Exploring a nanobody interface with a DUF1905 protein

The target is a DUF1905 domain-containing protein from Agreia bicolorata: MKPVIFDAQLYSLPSTNAWVFVSLPLDASDEIRERTSVPRPGFGSVYVTATIGSTTWTTSIFPESGGGPYVLPVKKTVRSAEGIAVGDTATVTVEIDLSRY

The starting binder is this nanobody: QVQLVESGGGSVQAGGSLRLSCAASGYSLEDYAIGWFRQAPGKEREGVAALRPFLGRSYYADSVKGRFTVSLDNAKNTVYLQMNSLKPEDTALYYCAAVDPLRPVGFKPSDWDYWGQGTQVTVSA

Modelled complex:
């Protein structure tokens, strides 16, 4: 699958302490959902490689209820390395190794 | 290494309620995905409920939806499974499990890294 490249604003959820996210575009989320639909019960989460600026790390993206955009956690080490915080916009690259699915 | 200890099991008549606890030491459970599994004699271990605290999301097997509720008490570092309207079919050894919250896991037991010893729930007719 081609890398997904998008701009997104960093945000936090009211129910969490210190967790920060970006949302993937809906059309990219729909394509990812279709390409990772091999029956594998993971509550719909997908293993990815993410890049912001010069920082690349492995993580997962998580679906919203009802088939909305995936969300990507942006951990503190990445935010510190790239000098970004809640409210900032970042250019994000997400890559999926489809051989896992 | 995360150590998990379940408690709160026991015997109850059908229609009754029990609350199971899963306490951890050494690690904060809000930083994990936490699951409840059960195994009846002669059957495979099956997922019952799961919680991803960092997303505020919970997941349930169809057989327990509307009857069981999973929750986390951060102050006590304890996950609960509230089991209402219990049926004899709920009789099993109940296990708490935990795994890195960023792994794409579901109710497949082999995907979970840390396990408790289990607590017995027996529901009589």
């Amino acid at each position: 699958m081609k890398p997904v490249i998008f701009d997104a604003q960093l945000y936090s959820l009211p129910s969490t302490n210190a967790w920060v996210f970006v949302s993937l575009p809906l059309d990219a989320s729909d394509e990812i959902r279709e390409r990772t639909s091999v029956p594998r019960p993971g509550f719909g989460s997908v293993y990815v490689t993410a890049t912001i600026g010069s920082t690349t790390w492995t993580t997962s993206i998580f679906p919203e209820s009802g088939g909305g955009p995936y969300v990507l956690p942006v951990k503190k080490t990445v935010r510190s390395a790239e000098g970004i915080a809640v409210g900032d916009t970042a250019t994000v690259t997400v890559e999926i190794d489809l051989s896992r699915y | 290494q995360v150590q998990l200890v379940e408690s709160g099991g026991g015997s109850v008549q059908a229609g009754g309620s029990l609350r199971l606890s899963c306490a951890a030491s050494g690690y904060s459970l809000e930083d994990y995905a936490i699951g409840w599994f059960r195994q009846a004699p002669g059957k495979e271990r099956e997922g019952v409920a799961a919680l991803r605290p960092f997303l505020g999301r919970s997941y349930y097997a169809d057989s327990v939806k509307g009857r069981f509720t999973v929750s986390l008490d951060n102050a006590k570092n304890t996950v609960y499974l509230q089991m209402n309207s219990l049926k004899p079919e709920d009789t099993a050894l109940y296990y708490c499990a935990a795994v890195d919250p960023l792994r794409p896991v579901g109710f497949k037991p082999s995907d979970w890294d840390y396990w408790g010893q289990g607590t017995q729930v027996t529901v009589s007719a």

Residues are numbered sequentially along each chain, without an antibody numbering scheme. The target site spans several strands and loops. At the start, binder R52, F54 and L55 in CDR2 and P101 and L102 in CDR3 cover a patch formed by target W19, F21, F62 and P73. Binder A50, Y59 and F107 meet target F43, while binder P104 lies against target S45 and Y47.

Every structure and effect here is computed, and no binding has been measured. Each trial mutates the running best, initially the starting nanobody.

What is the impact of P104V, V105P and W112Y on binding strength? Predicted strength falls sharply, and no reliable complex emerges. Binder P104 and V105 originally lie near target S45, while W112 has no steady contact. Moving a rigid proline along CDR3 may distort the loop.

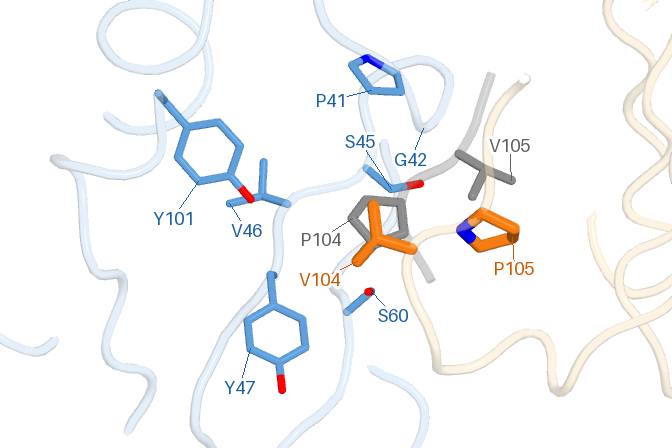
P104V and V105P near target G42, S45 and Y47, with old side chains gray, new ones orange and target residues blue. Here and below, any dashes link polar atoms that lie close in one sampled model; only those that persist from model to model count as bonds in the text.

Do Y59N and P101W disrupt association with the target? Yes, predicted association is severely disrupted, leaving the binder's position uncertain. Asparagine removes the ring that meets target F43, and tryptophan may be too bulky beside target W19. Either could be responsible.

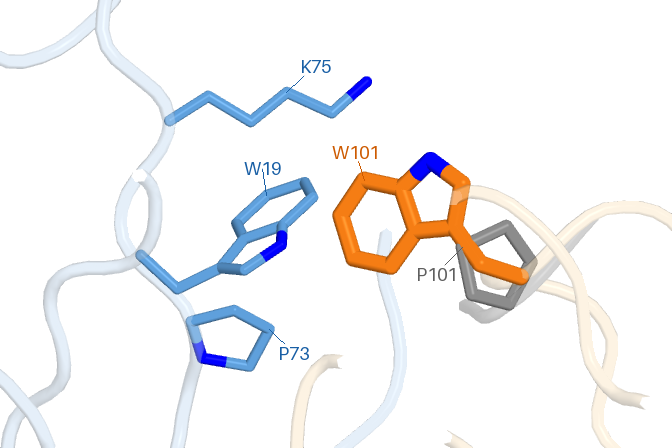
P101W near target W19, P73 and K75.

Do R52W, F54Y and G56V improve complementarity at the interface? No, modelled binding is far worse, with no dependable arrangement. Binder R52 and F54 both originally touch target F62, so enlarging them while restricting the backbone at G56 may spoil the fit of CDR2.

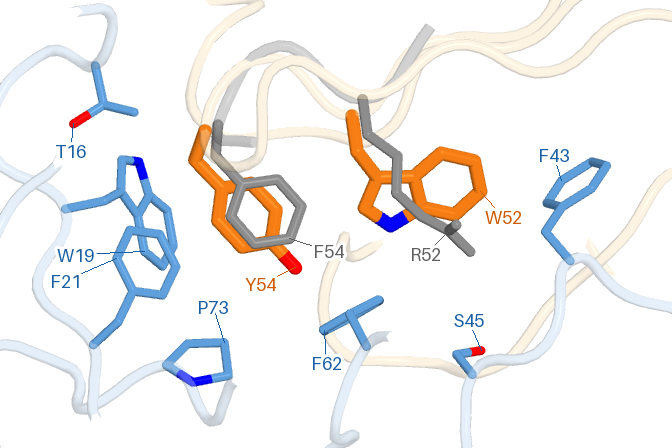
F54Y and R52W near target W19, F21 and F62.

How do Y59V and P104S affect binding strength? It is predicted to decrease. Binder S104 adds hydrogen bonds to target S45 and Y47, and V59 still reaches target F43. The contacts do not explain the decline, though valine offers less surface than an aromatic ring.

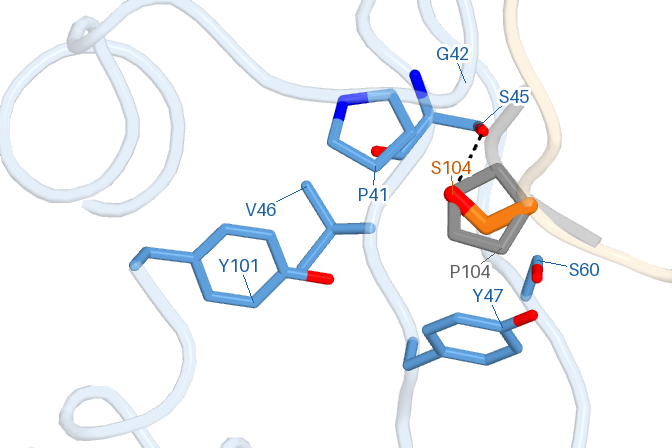
P104S near target S45, V46 and Y47.

Do L102F and V105P disrupt association? Yes, the prediction worsens greatly and gives no trustworthy placement. Binder L102 fits against target W19, F62 and P73, where phenylalanine may be crowded. Proline at 105 also recurs from the first trial, making it a suspect.

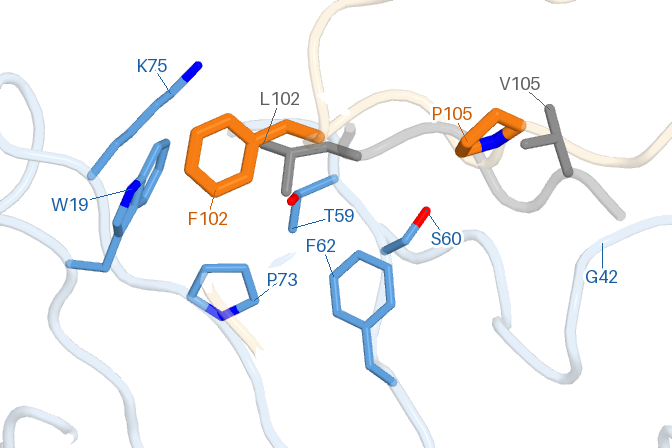
L102F and V105P near target W19, G42, F62 and P73.

Do F54T and Y59F improve complementarity? No, computed binding is much worse, and the complex is unresolved. Phenylalanine preserves the ring that faces target F43, whereas small, polar threonine probably cannot replace binder F54 against target W19, F21 and F62.

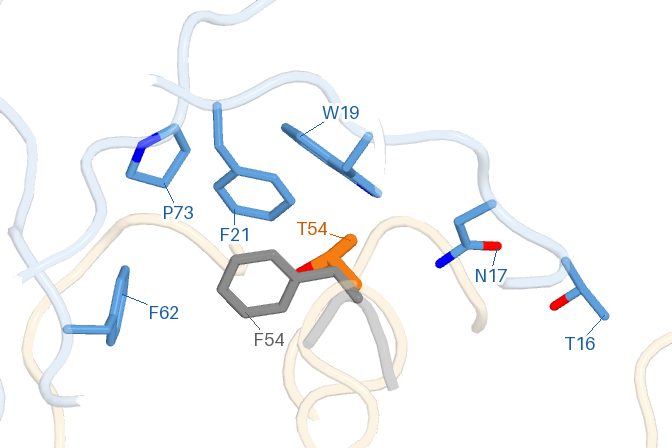
F54T near target W19, F21 and F62.

What do P101A, L102I and P104D do to binding strength? Predicted strength increases, and this design becomes the running best. Binder D104 forms a salt bridge with target R40 and hydrogen bonds with target S45, Y47 and Y101. Binder A101 stays against target W19, while I102 trades target F62 and P73 for T59, keeping its backbone hydrogen bond to target S60.

Elsewhere, binder E30, D31 and V105 gain hydrogen bonds to target T16, W19 and F43, respectively. The charge pairing is a plausible cause, but removing two prolines may also let CDR3 settle differently.

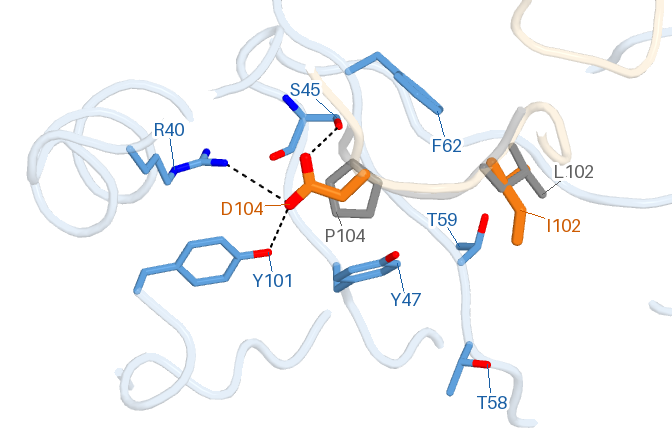
L102I and P104D near target R40, S45, Y47 and T59.

Do K108R and W112Y disrupt association? No, association is predicted to improve, and both are carried forward. Binder R108 reaches target P41, which lysine did not steadily contact, while Y112 only grazes target F43, as tryptophan did. Arginine's broad, flat tip may suit the proline ring, although binder I102 and D104 lose some contact.

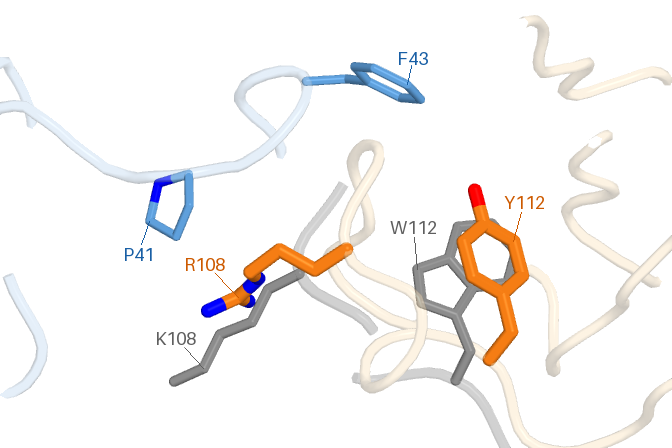
K108R and W112Y near target P41 and F43.

Do F54M and R57K improve complementarity? Yes, modelled binding improves, and both join the running best. In the preceding design, binder F54 touches target W19 and F62; flexible methionine also reaches target F21 and P73, perhaps by following the patch's shape more closely. The gain comes even though binder K57 loses arginine's salt bridge to target E64 and hydrogen bond to target P63.

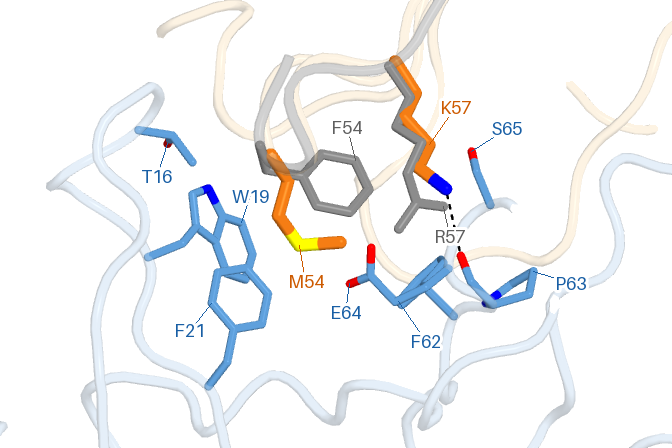
F54M and R57K near target W19, F21, F62 and E64.

What is the impact of M54F, K57R and I102L? Predicted binding strength decreases, so the running best stands. Binder R57 recovers its salt bridge and L102 adds contact with target W19 and F62, but F54 lacks methionine's reach to target P73. Coverage of this patch may matter more than the bridge, though no mutation is tested alone.

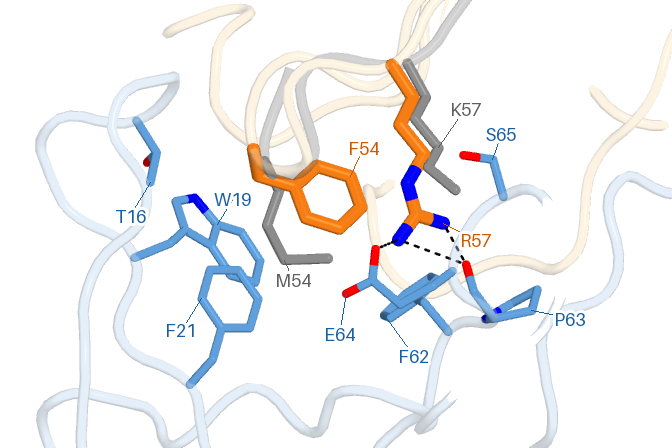
M54F and K57R near target F21, F62, P63 and E64.

Do P53L and D104R disrupt association? Yes, computed association is far weaker. Binder L53, like proline, only brushes target T16. Binder R104 makes backbone-directed hydrogen bonds but loses the salt bridge to target R40, and binder V105 lets go of target F43. A positive charge near another arginine is a likely liability.

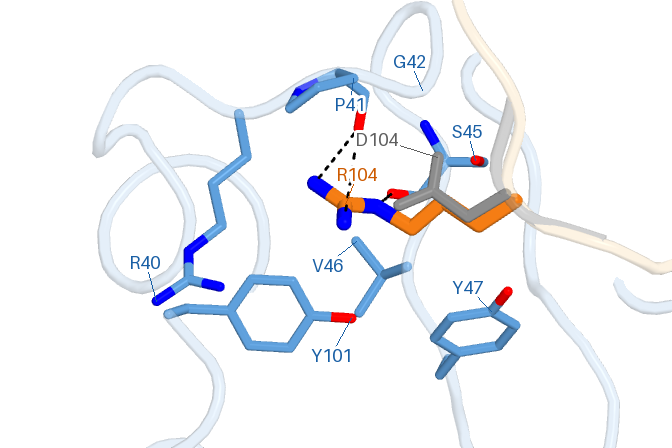
D104R near target R40, P41, S45 and Y47.

Do G56Y, G106N and F107Y improve complementarity? No, binding is expected to be much worse. Binder Y56 gains contact with target S15 and N106 remains peripheral, but Y107 loses phenylalanine's hold on target F43. The added hydroxyl may fit poorly, or replacing the glycines may strain the loops.

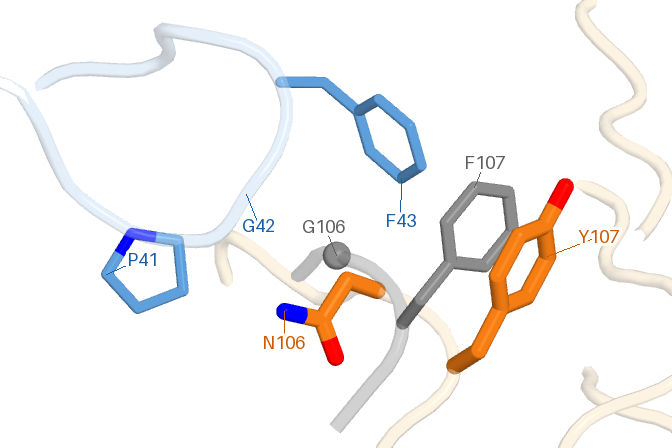
G106N and F107Y near target P41, G42 and F43.

How do L55Q and G106S affect binding strength? Predicted strength drops steeply. Binder Q55 keeps target F62 and hydrogen bonds to the target P63 backbone, but loses target F21. Binder S106 picks up target P41. These additions apparently cannot offset a polar group on a hydrophobic patch, the loss of glycine, or both.

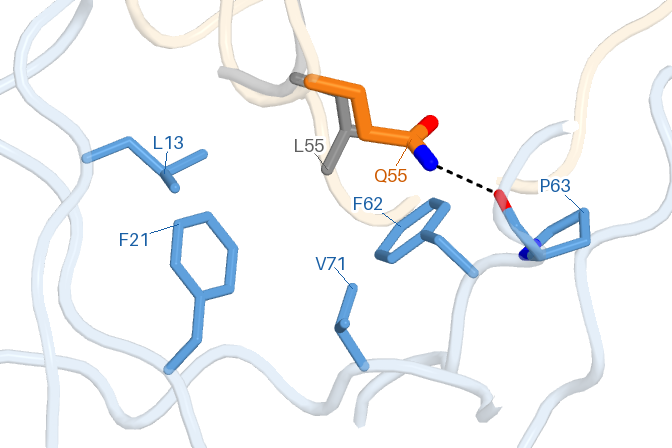
L55Q near target F21, F62 and P63.

Do L55V, Y59V and G106V disrupt association? Yes, predicted association suffers greatly, and no convincing complex forms. Valine shortens the side chains meeting target F21, F62 and F43, and adds branching where binder G106 skirts target G42.

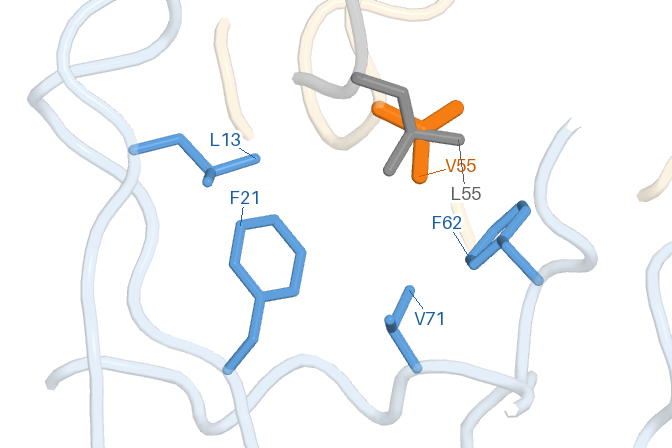
L55V near target L13, F21, F62 and V71.

Do D31T and Y59F improve complementarity? No, modelled binding is essentially unchanged, and neither is kept. Binder T31 grazes target W19 as aspartate did, and F59 still meets target F43. The tyrosine hydroxyl seems dispensable, which points to F54T in the earlier pairing with Y59F, albeit in a different background.

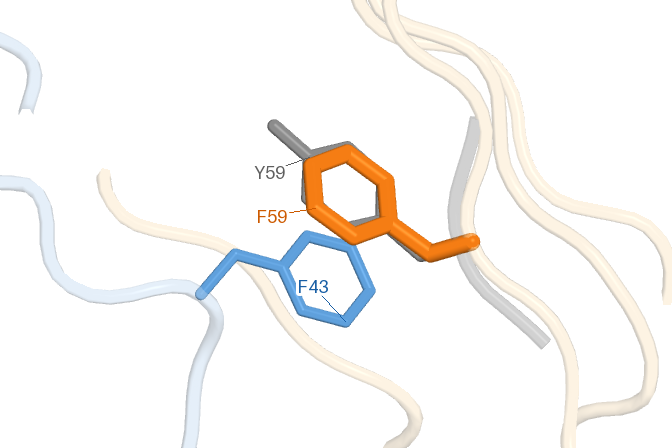
Y59F beside target F43.

What is the impact of G56T and V105Y? Computed binding strength falls a long way. Binder Y105 retains valine's contact and backbone hydrogen bond with target F43, while T56 loses only a faint touch on target S15. The contacts explain little, though the loop may need glycine's flexibility.

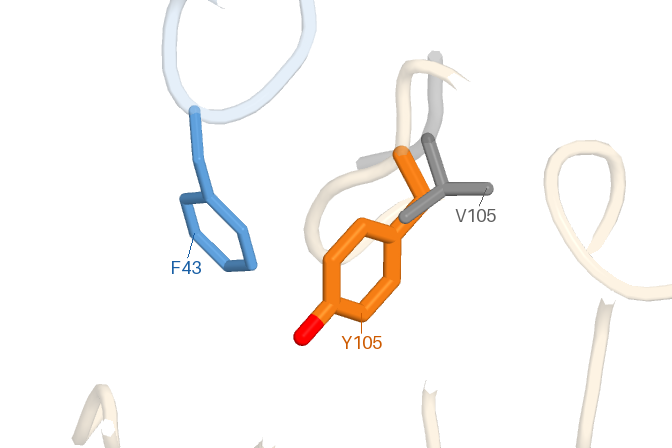
V105Y beside target F43.

Do A50W, L55W and K57V disrupt association? Yes, predicted association is heavily disrupted. Binder W55 adds contacts with target S15 and V71, but W50 loses target F43 and V57 has no steady partner. Binder D104 also leaves target R40 and Y47 for G42 and F43, suggesting that added bulk in CDR2 displaces CDR3.

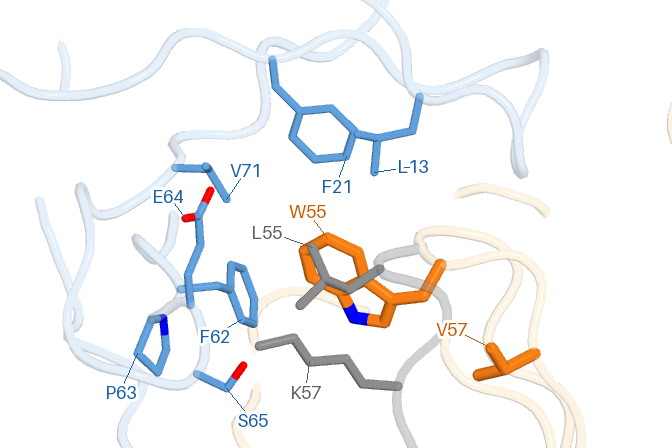
L55W and K57V near target F21, F62, E64 and V71.

The best design overall carries F54M, R57K, P101A, L102I, P104D, K108R and W112Y. It is predicted to bind far better than the start, with a confidently modelled interface.

Its sequence is: QVQLVESGGGSVQAGGSLRLSCAASGYSLEDYAIGWFRQAPGKEREGVAALRPMLGKSYYADSVKGRFTVSLDNAKNTVYLQMNSLKPEDTALYYCAAVDAIRDVGFRPSDYDYWGQGTQVTVSA

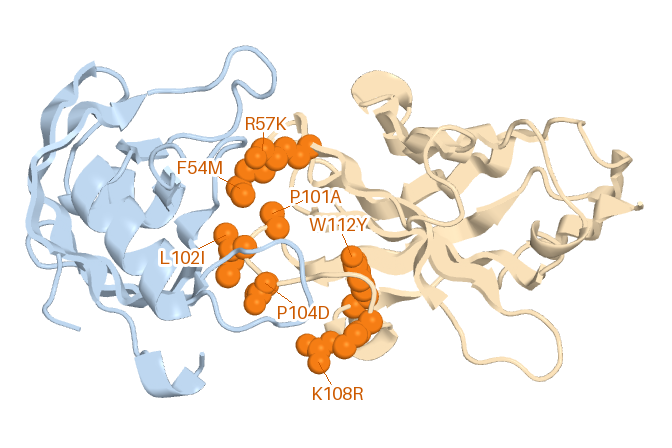
The final complex, with the target pale blue, the binder pale orange and side chains that differ from the start shown as orange spheres.

The predictions favor hydrophobic side chains of moderate size over target W19, F21, F62 and P73, supplied by binder M54 and L55, with R52 and a small A101 alongside. Around target F43, they favor binder A50, V105, F107 and an aromatic ring at 59. They also favor an acidic residue at binder 104 facing target R40, S45 and Y47, isoleucine at binder 102 beside target T59 and S60, and arginine at binder 108 against target P41.

Because mutations come in groups, these individual preferences are inferences. The predictions argue against polar replacements at binder 54 or 55, tryptophans crowded into CDR2, a positive charge at 104, proline at 105, and replacing G56 or G106. Extra hydrogen bonds alone do not assure a better prediction when hydrophobic coverage or loop shape is lost.